The surface this antibody Fv covers is a patch of short helices and loops on an acyl carrier protein from Algibacter. Leucine, isoleucine and methionine side chains give it a largely hydrophobic character, while a run of glycines and a pair of aspartates offer backbone and side-chain partners for hydrogen bonds.

Target sequence: MNDIILKYIKEDLLNNEIEDDFDDSEDLLGGGILDSLGMVQLIAFVENEFKIQVGPEDMIIENFMTVGHIVNYIKGK

Starting Fv: VH: EVQLVESGGGLVQPGGSLRLSCAASGFTLNNDFIHWVRQAPGKGLEWVGAIWLYNGRTNYADSVKGRFTISADTSKNTAYLQMNSLRAEDTAVYYCARSDYSHVVLSLDYWGQGTLVTVSS VL: DIQMTQSPSSLSASVGDRVTITCRASQVKEVLLAWYQQKPGKAPKLLIYANSYLQSGVPSRFSGSGSGTDFTLTISSLQPEDFATYYCQQERRNLYTFGQGTKVEIK

Computed backbone of the complex, before any changes:
Amino acid sequence: MNDIILKYIKEDLLNNEIEDDFDDSEDLLGGGILDSLGMVQLIAFVENEFKIQVGPEDMIIENFMTVGHIVNYIKGK
Amino acid sequence: EVQLVESGGGLVQPGGSLRLSCAASGFTLNNDFIHWVRQAPGKGLEWVGAIWLYNGRTNYADSVKGRFTISADTSKNTAYLQMNSLRAEDTAVYYCARSDYSHVVLSLDYWGQGTLVTVSS
Amino acid sequence: DIQMTQSPSSLSASVGDRVTITCRASQVKEVLLAWYQQKPGKAPKLLIYANSYLQSGVPSRFSGSGSGTDFTLTISSLQPEDFATYYCQQERRNLYTFGQGTKVEIK
Repeated sequence: MNDIILKYIKEDLLNNEIEDDFDDSEDLLGGGILDSLGMVQLIAFVENEFKIQVGPEDMIIENFMTVGHIVNYIKGK
Repeated sequence: EVQLVESGGGLVQPGGSLRLSCAASGFTLNNDFIHWVRQAPGKGLEWVGAIWLYNGRTNYADSVKGRFTISADTSKNTAYLQMNSLRAEDTAVYYCARSDYSHVVLSLDYWGQGTLVTVSS
Repeated sequence: DIQMTQSPSSLSASVGDRVTITCRASQVKEVLLAWYQQKPGKAPKLLIYANSYLQSGVPSRFSGSGSGTDFTLTISSLQPEDFATYYCQQERRNLYTFGQGTKVEIK
């Protein structure tokens, strides 16, 4: 799961333009890697790829701060 | 009760400087984003800039870049807008607004009541 | 660079009318949109975030629709307290842009 999500972020959302690599512990929104649009696009990818639904009540940093948080959220679904 | 209160507005001559304050109560300015938004008399809203309180990262609208600086003092639960080289077109009511970092969408979900800045000879 | 264009710039309507306001982003393929209400002498208030989600405490007669660059705010049955100016706002690359506003007047 980590590699699938990291690949999507790096290749599709960031278009391979990031100079520094980042891992599954980097703060995506607060660290400036993604904006809110990017976060919403990532949530849509996760829904489709992992066959889950993410309601607006789950669109919180506790669930989506890092790739690690996202993997844990998916496992709890 | 959650509140944001702007202060420091007033009359200032062109070329002058002024510092606005945005004091928070009812919550702690830890990880949120604080935005400044202005509204010239009878006109629409214009975003000025923002600061992420966690690490001090700032972004500014092109119209104020190089003249305005946003900062914060978390020990005083207060954000600031330092305005230098003021021009007549900077005349506006200045609002501060919060984006709650707990949500992935950083909308301006809470606003202060504004402080008026008048730049005139 | 991104411009947000609202239509119309003003309108008059009667209590009970359905009101629609549109917002279009230029020079990009997609934005994330919010809608705000501002009553005279007051600070703006968030109504809709992420294109279509209703902010807590906002009456259900308000709805947002659209995606990409074209968006609509709808008030299904206008109430006397809905007389206000409405702004769309986009965020992209941590820069924020408001539309020029739409003033809604009650007949």

Nothing here has been assayed: all structures and effects on binding are a model's predictions. Residues are numbered sequentially along each chain, with no antibody numbering scheme.

At the start, the third heavy-chain loop, CDR-H3, lies across target Leu29, Ser36, Met39 and the stretch from Met59 to Ile61. The light chain meets target Asp35 and the helix that follows it. Each mutant is made from the best design so far, called the incumbent, and is compared with it.

In the starting binder, heavy-chain Val105 to Ile is predicted to reduce binding. The valine only grazes target Ser36, Val40 and Met59, whereas isoleucine, one carbon larger, packs against Met59. Meanwhile heavy-chain His103 and light-chain Tyr53 lose their contacts with that methionine. The new contact seems to come at its neighbours' expense in this setting, and the starting design remains the incumbent.

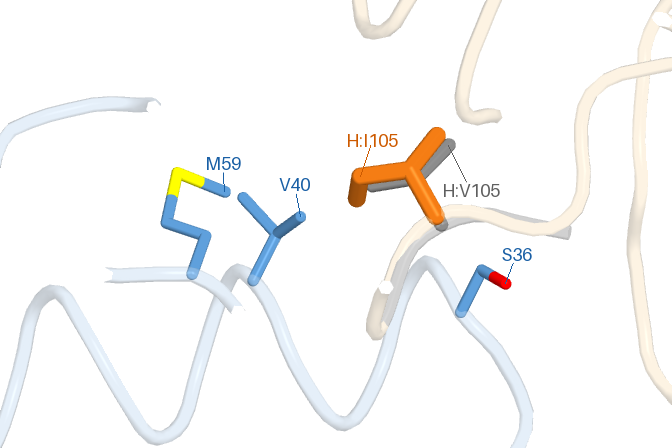
Heavy-chain Val105 to Ile, with the old side chain in gray, the new one in orange, and target Ser36, Val40 and Met59 in blue. Throughout, dashed lines are the polar contacts of just the one model drawn; the text goes by what most predictions agree on, which may be fewer bonds.

Following heavy-chain Val104 to Phe and light-chain Leu32 to Lys, the binder is expected to bind far less tightly. Heavy-chain Val104 normally rests on target Met39, Met59 and Ile60, and light-chain Leu32 on target Ser36, Leu37 and Val40. The mutant cannot be placed reliably on the target, so there are no new contacts to read. Extra bulk at one site or charge at the other could be responsible, and both mutations are dropped.

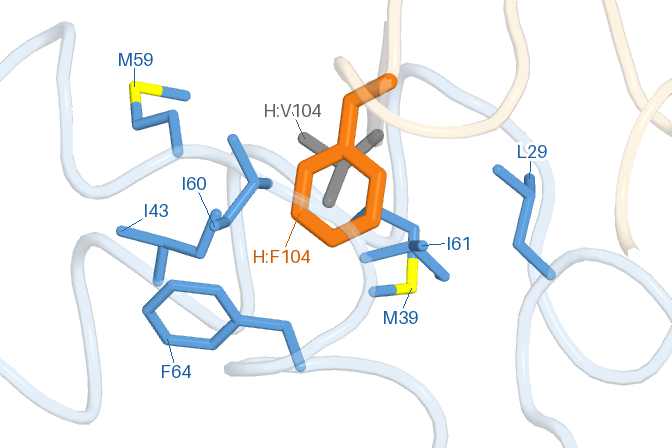
Heavy-chain Val104 to Phe among target residues including Met39, Met59 and Ile60.

Relative to the incumbent, light-chain Leu32 to Trp makes a much poorer predicted binder. This CDR-L1 leucine lies against the target helix bearing Ser36, Leu37 and Val40. With tryptophan, no dependable binding geometry emerges. The side chain is still hydrophobic, so a plausible inference is that its large, rigid ring does not fit against the helix.

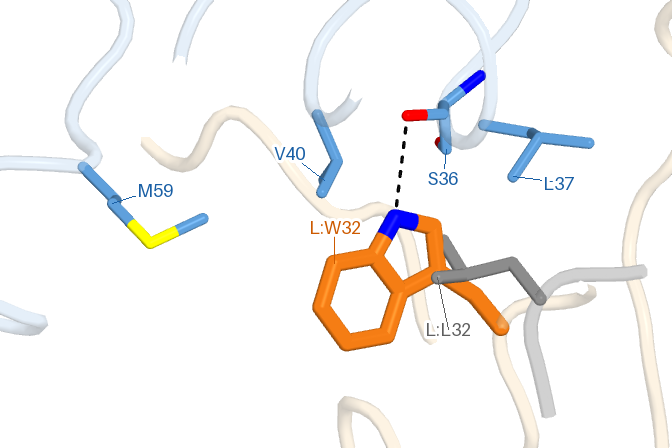
Light-chain Leu32 to Trp beside target Ser36, Leu37, Val40 and Met59.

With light-chain Tyr49 to Phe and Arg93 to Ile, the modelled hold on the target loosens. Framework position 49 gives up a faint contact with target Pro56. Position 93, in CDR-L3, keeps its hydrogen bond to target Asp35, since the binder's backbone supplies it. Light-chain Arg92 even gains a salt bridge to that aspartate, but heavy-chain His103 loses its bond to the backbone of target Met59. These mixed changes do not identify a culprit, and neither mutation is kept.

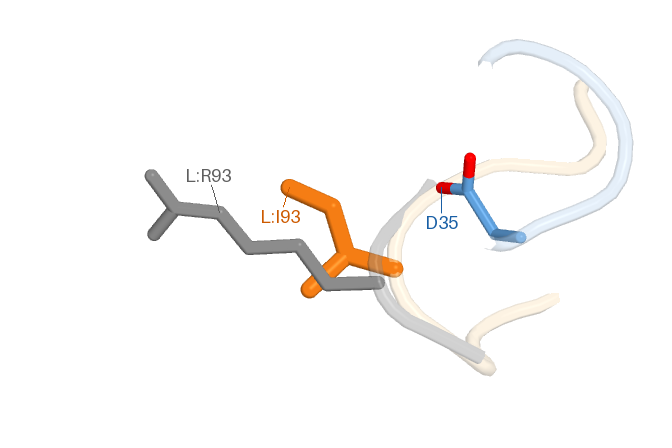
Light-chain Arg93 to Ile beside target Asp35.

The computed outcome of heavy-chain Val104 to Leu is a less stable complex. Leucine reaches target Ile61 and Phe64, but gives up valine's packing on target Met39 and its backbone hydrogen bond with target Met59. Next door, heavy-chain His103 also lets go of that methionine. The longer side chain probably shifts the loop, a reminder that new hydrophobic contacts can cost backbone pairing. Valine stays.

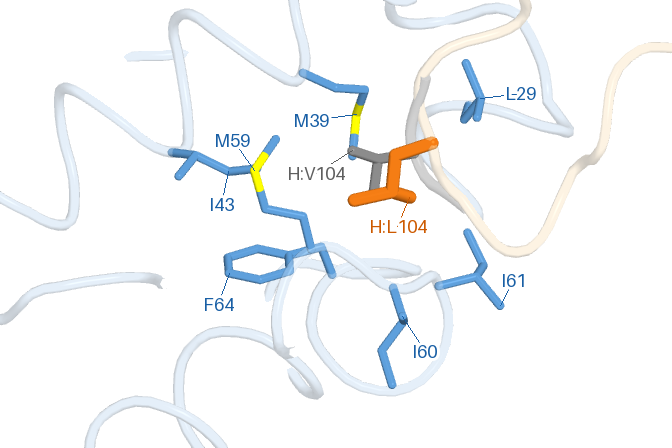
Heavy-chain Val104 to Leu among target residues including Met39, Met59, Ile61 and Phe64.

In this binder, heavy-chain Tyr101 to Lys leaves predicted binding about the same. The CDR-H3 tyrosine hydrogen-bonds to target Asp27 and lies on target Leu29, Gly30 and Ile61, while lysine merely brushes Ile61. The contacts do not explain why so little is lost, although a positive charge may find some compensation near an acidic target. The incumbent keeps its tyrosine.

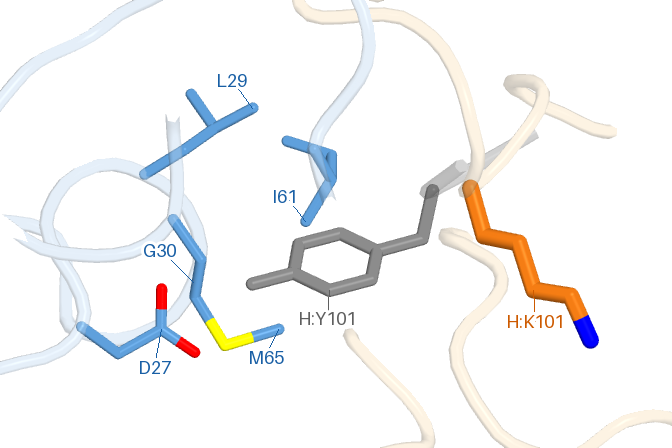
Heavy-chain Tyr101 to Lys near target Asp27, Leu29, Gly30, Ile61 and Met65.

Following heavy-chain Val104 to Phe on its own, the binder is predicted to bind far less tightly. Valine's packing on target Met39, Met59 and Ile60 gives way to a complex with no trustworthy arrangement. Phenylalanine is thus enough to do severe damage without the light-chain lysine that accompanied it earlier, though this does not clear the lysine. Valine, leucine and phenylalanine fare progressively worse, which suggests a size limit.

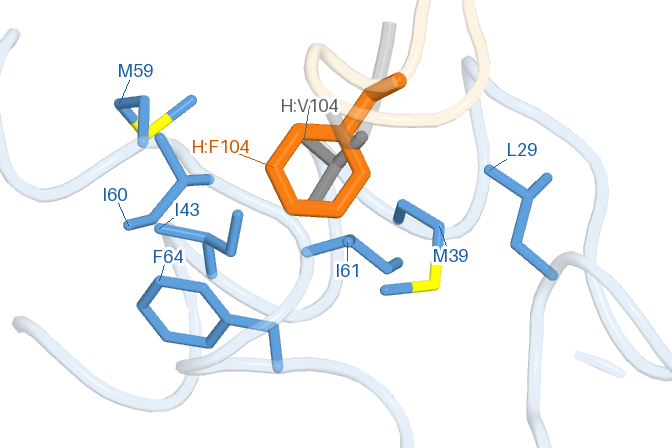
Heavy-chain Val104 to Phe among target residues including Met39, Ile43, Met59 and Phe64.

Relative to the incumbent, heavy-chain His103 to Gly makes a better predicted binder. Histidine packs on target Met59 and bonds to its backbone, whereas glycine only skims target Leu29 and Met59 to Ile61. Heavy-chain Val104 also loses its backbone hydrogen bonds, and light-chain Leu32 its contact with target Val40.

The gains lie elsewhere. Heavy-chain Phe33 now packs on target Gly30, heavy-chain Trp52 reaches target Asp27, and heavy-chain Arg57 bonds to the backbone of target Gly30. A small, flexible residue in CDR-H3 may let the other heavy-chain loops settle closer. This mutant becomes the incumbent.

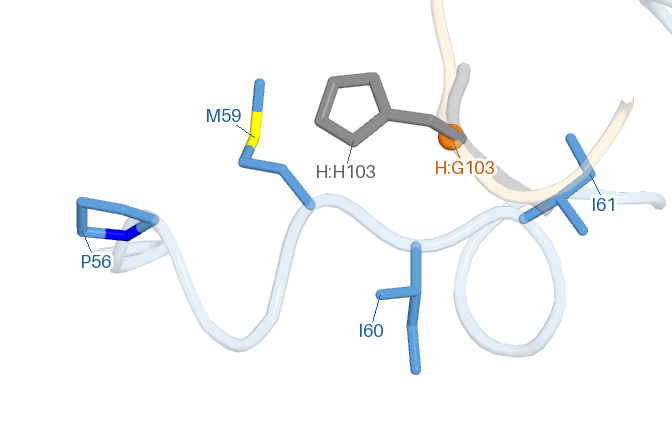
Heavy-chain His103 to Gly beside target Pro56, Met59, Ile60 and Ile61.

With heavy-chain Tyr54 to Gln and Ser107 to Val, the modelled hold on the target tightens. Neither position 54 in CDR-H2 nor position 107 in CDR-H3 touches the target consistently, before or after, so contacts do not explain the gain. An effect on loop shape is possible, but neither mutation can be credited separately. Both pass into the new incumbent.

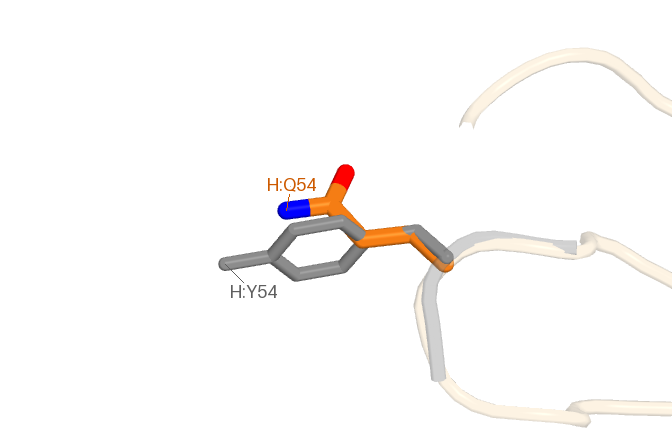
Heavy-chain Tyr54 to Gln, with no target residue close enough to be drawn.

The predicted outcome of heavy-chain Trp52 to Val and Tyr101 to Trp is a greatly destabilized complex. The small valine in CDR-H2 still touches target Gly30 but no longer reaches target Asp27. Tryptophan at heavy-chain position 101 stays on target Gly30 and Ile61, but lacks tyrosine's hydrogen bonds to target Asp27 and the Gly30 backbone, as well as its packing on target Leu29. Both mutations withdraw from the same edge of the site, which may explain the size of the loss. Neither is retained.

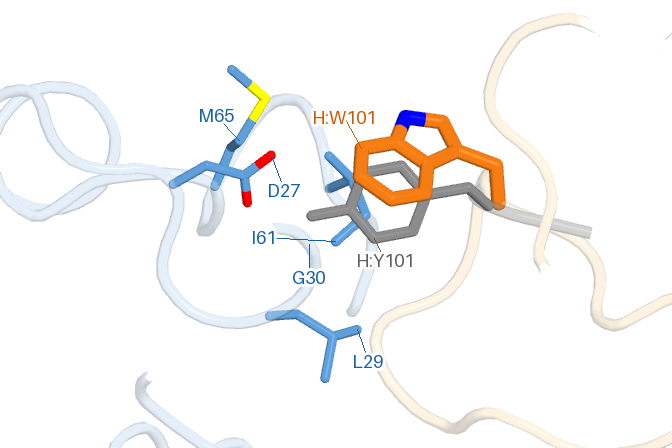
Heavy-chain Tyr101 to Trp near target Asp27, Leu29, Gly30, Ile61 and Met65.

In this binder, heavy-chain Arg57 to Tyr sharply reduces computed binding. From CDR-H2, arginine bonds to the backbone of target Gly30 and rests on target Gly31. Tyrosine makes only glancing contact with the glycine run. Glycines leave their backbone carbonyls accessible, and a long, flexible hydrogen-bond donor probably reaches them better than a stiff ring does. Arginine stays.

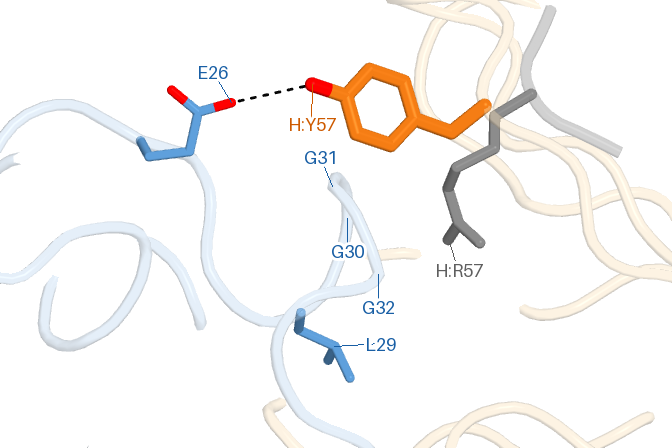
Heavy-chain Arg57 to Tyr near target Glu26, Leu29 and Gly30 to Gly32.

Following heavy-chain Val105 to Ile and Leu108 to Ile, the binder is expected to bind more tightly. Heavy-chain Ile105 adds target Val40 to the contact valine made with target Ser36, while position 108 has no lasting target contact in either form. Heavy-chain Val104 regains its packing on target Met39 and its backbone bond with target Met59, although the light chain loses hydrogen bonds to target Gln41 and Ser36.

The same mutation at position 105 was unfavourable in the starting design. The reversal may reflect the intervening mutations or its partner at position 108, and no mutant separates these possibilities. The pair joins the incumbent.

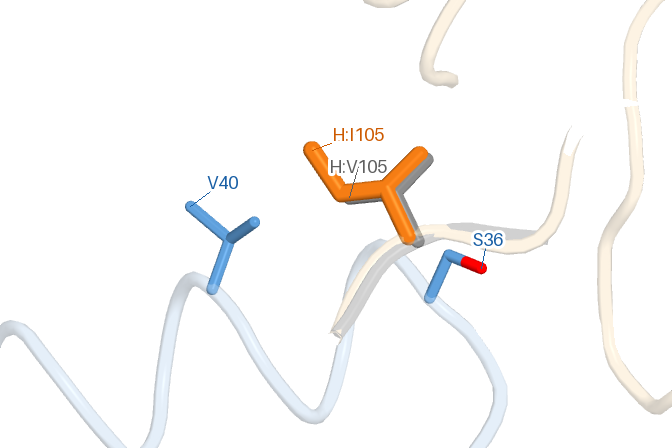
Heavy-chain Val105 to Ile beside target Ser36 and Val40.

Relative to the incumbent, heavy-chain Tyr101 to Phe with Ile105 to Met makes a far poorer predicted binder. Lacking the hydroxyl, phenylalanine makes no hydrogen bond to target Asp27 or Gly30, and methionine loses isoleucine's contact with target Val40. Heavy-chain Arg57 also comes off the target glycines, and heavy-chain Ser102 loses its backbone pairing with target Ile61. Since lysine was tolerated at position 101 in an earlier background, the missing hydroxyl cannot simply be assumed to be the cause. The incumbent stands.

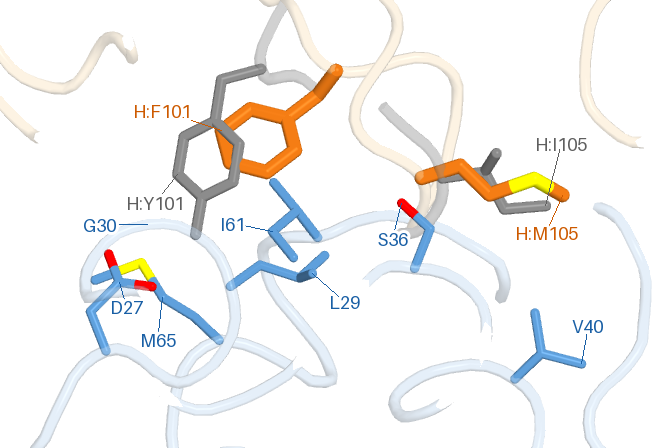
Heavy-chain Tyr101 to Phe and Ile105 to Met among target residues including Asp27, Gly30, Ser36, Val40 and Ile61.

With heavy-chain Leu106 to Thr, the modelled hold loosens greatly. Threonine keeps this CDR-H3 position's contact with target Leu29 and its backbone bond to target Ser36, and even adds a hydrogen bond to that serine. Elsewhere, the bond from heavy-chain Arg57 moves from target Gly30 to Gly31. The contacts alone hardly account for so large a loss, but a short, polar side chain probably buries the target leucine less well. The mutation is dropped.

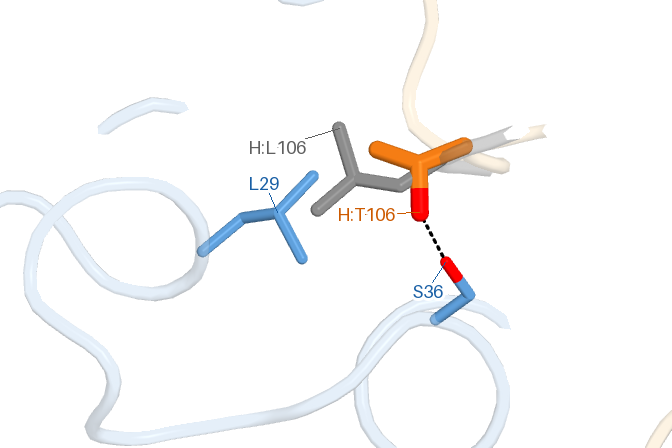
Heavy-chain Leu106 to Thr beside target Leu29 and Ser36.

The computed outcome of heavy-chain Val104 to Phe, now made in the altered CDR-H3, is a much less stable complex. This time the ring can be placed, touching target Met39, Ile43 and Met59 to Ile61. It loses valine's contact with target Phe64 and the backbone bond with target Met59, and heavy-chain Ile105 leaves target Ser36. As with leucine, extra bulk appears to push the loop out of register, so valine remains.

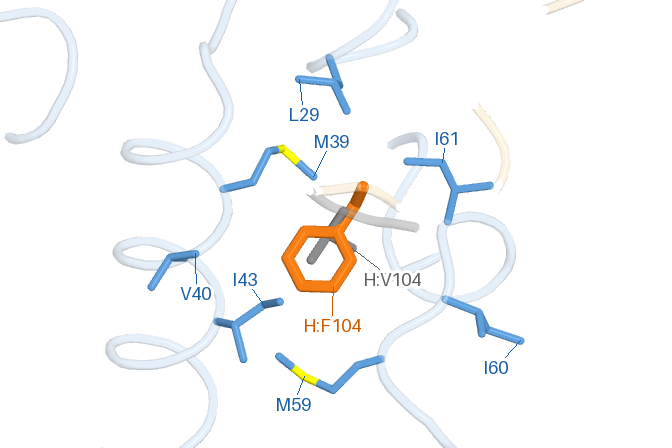
Heavy-chain Val104 to Phe among target residues including Met39, Ile43, Met59, Ile60 and Ile61.

In this binder, light-chain Leu32 to Glu is predicted to reduce binding. Glutamate stays against target Leu37 and bonds to its backbone, but loses leucine's packing on target Ser36. Heavy-chain Val104 also loses target Met39 and its backbone bond with target Met59. The new hydrogen bond probably does not repay the cost of putting a charge against this largely nonpolar helix face, and the incumbent is unchanged.

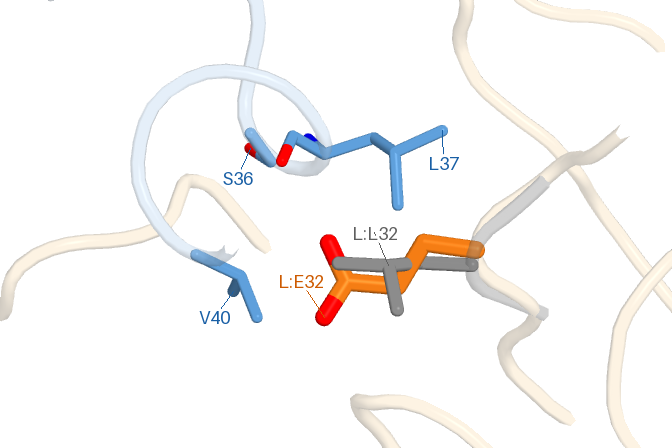
Light-chain Leu32 to Glu beside target Ser36, Leu37 and Val40.

The best design overall carries heavy-chain Tyr54 to Gln, His103 to Gly, Val105 to Ile, Ser107 to Val and Leu108 to Ile, with the light chain unaltered. It is predicted to bind far better than the starting design, and its interface is modelled with confidence.

Final Fv: VH: EVQLVESGGGLVQPGGSLRLSCAASGFTLNNDFIHWVRQAPGKGLEWVGAIWLQNGRTNYADSVKGRFTISADTSKNTAYLQMNSLRAEDTAVYYCARSDYSGVILVIDYWGQGTLVTVSS VL: DIQMTQSPSSLSASVGDRVTITCRASQVKEVLLAWYQQKPGKAPKLLIYANSYLQSGVPSRFSGSGSGTDFTLTISSLQPEDFATYYCQQERRNLYTFGQGTKVEIK

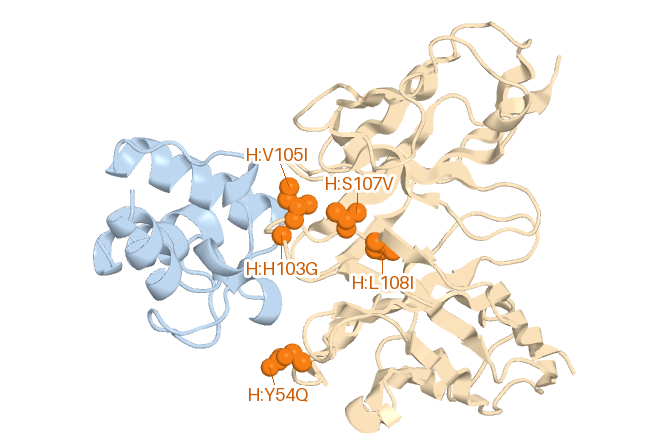
The whole final complex, with the target in pale blue, the binder in pale orange and the side chains that differ from the start as orange spheres.

Against this target, the predictions favour a CDR-H3 of closely fitted aliphatic side chains. Heavy-chain Val104 sits among target Met39, Ile43, Met59 and Phe64, and heavy-chain Leu106 covers target Leu29. Heavy-chain Ile105 meets target Ser36 and Val40, though it is favoured only in the company of other mutations. Glycine is preferred to histidine at heavy-chain position 103, and backbone hydrogen bonds tie the loop to target Ser36, Met59 and Ile61.

Around that centre, they favour heavy-chain Arg57 as a donor to the target's glycine run, with heavy-chain Trp52 and Tyr101 retained near target Asp27, although the individual importance of those two rings is unsettled. Light-chain position 32 does best with a medium-sized hydrophobic residue against target Ser36 and Leu37, while light-chain Arg92 and the backbone of light-chain Arg93 engage target Asp35. The changes to avoid, by these predictions, are extra bulk at heavy-chain 104, a small polar residue at heavy-chain 106, tyrosine at heavy-chain 57, and a large ring or a charge at light-chain 32.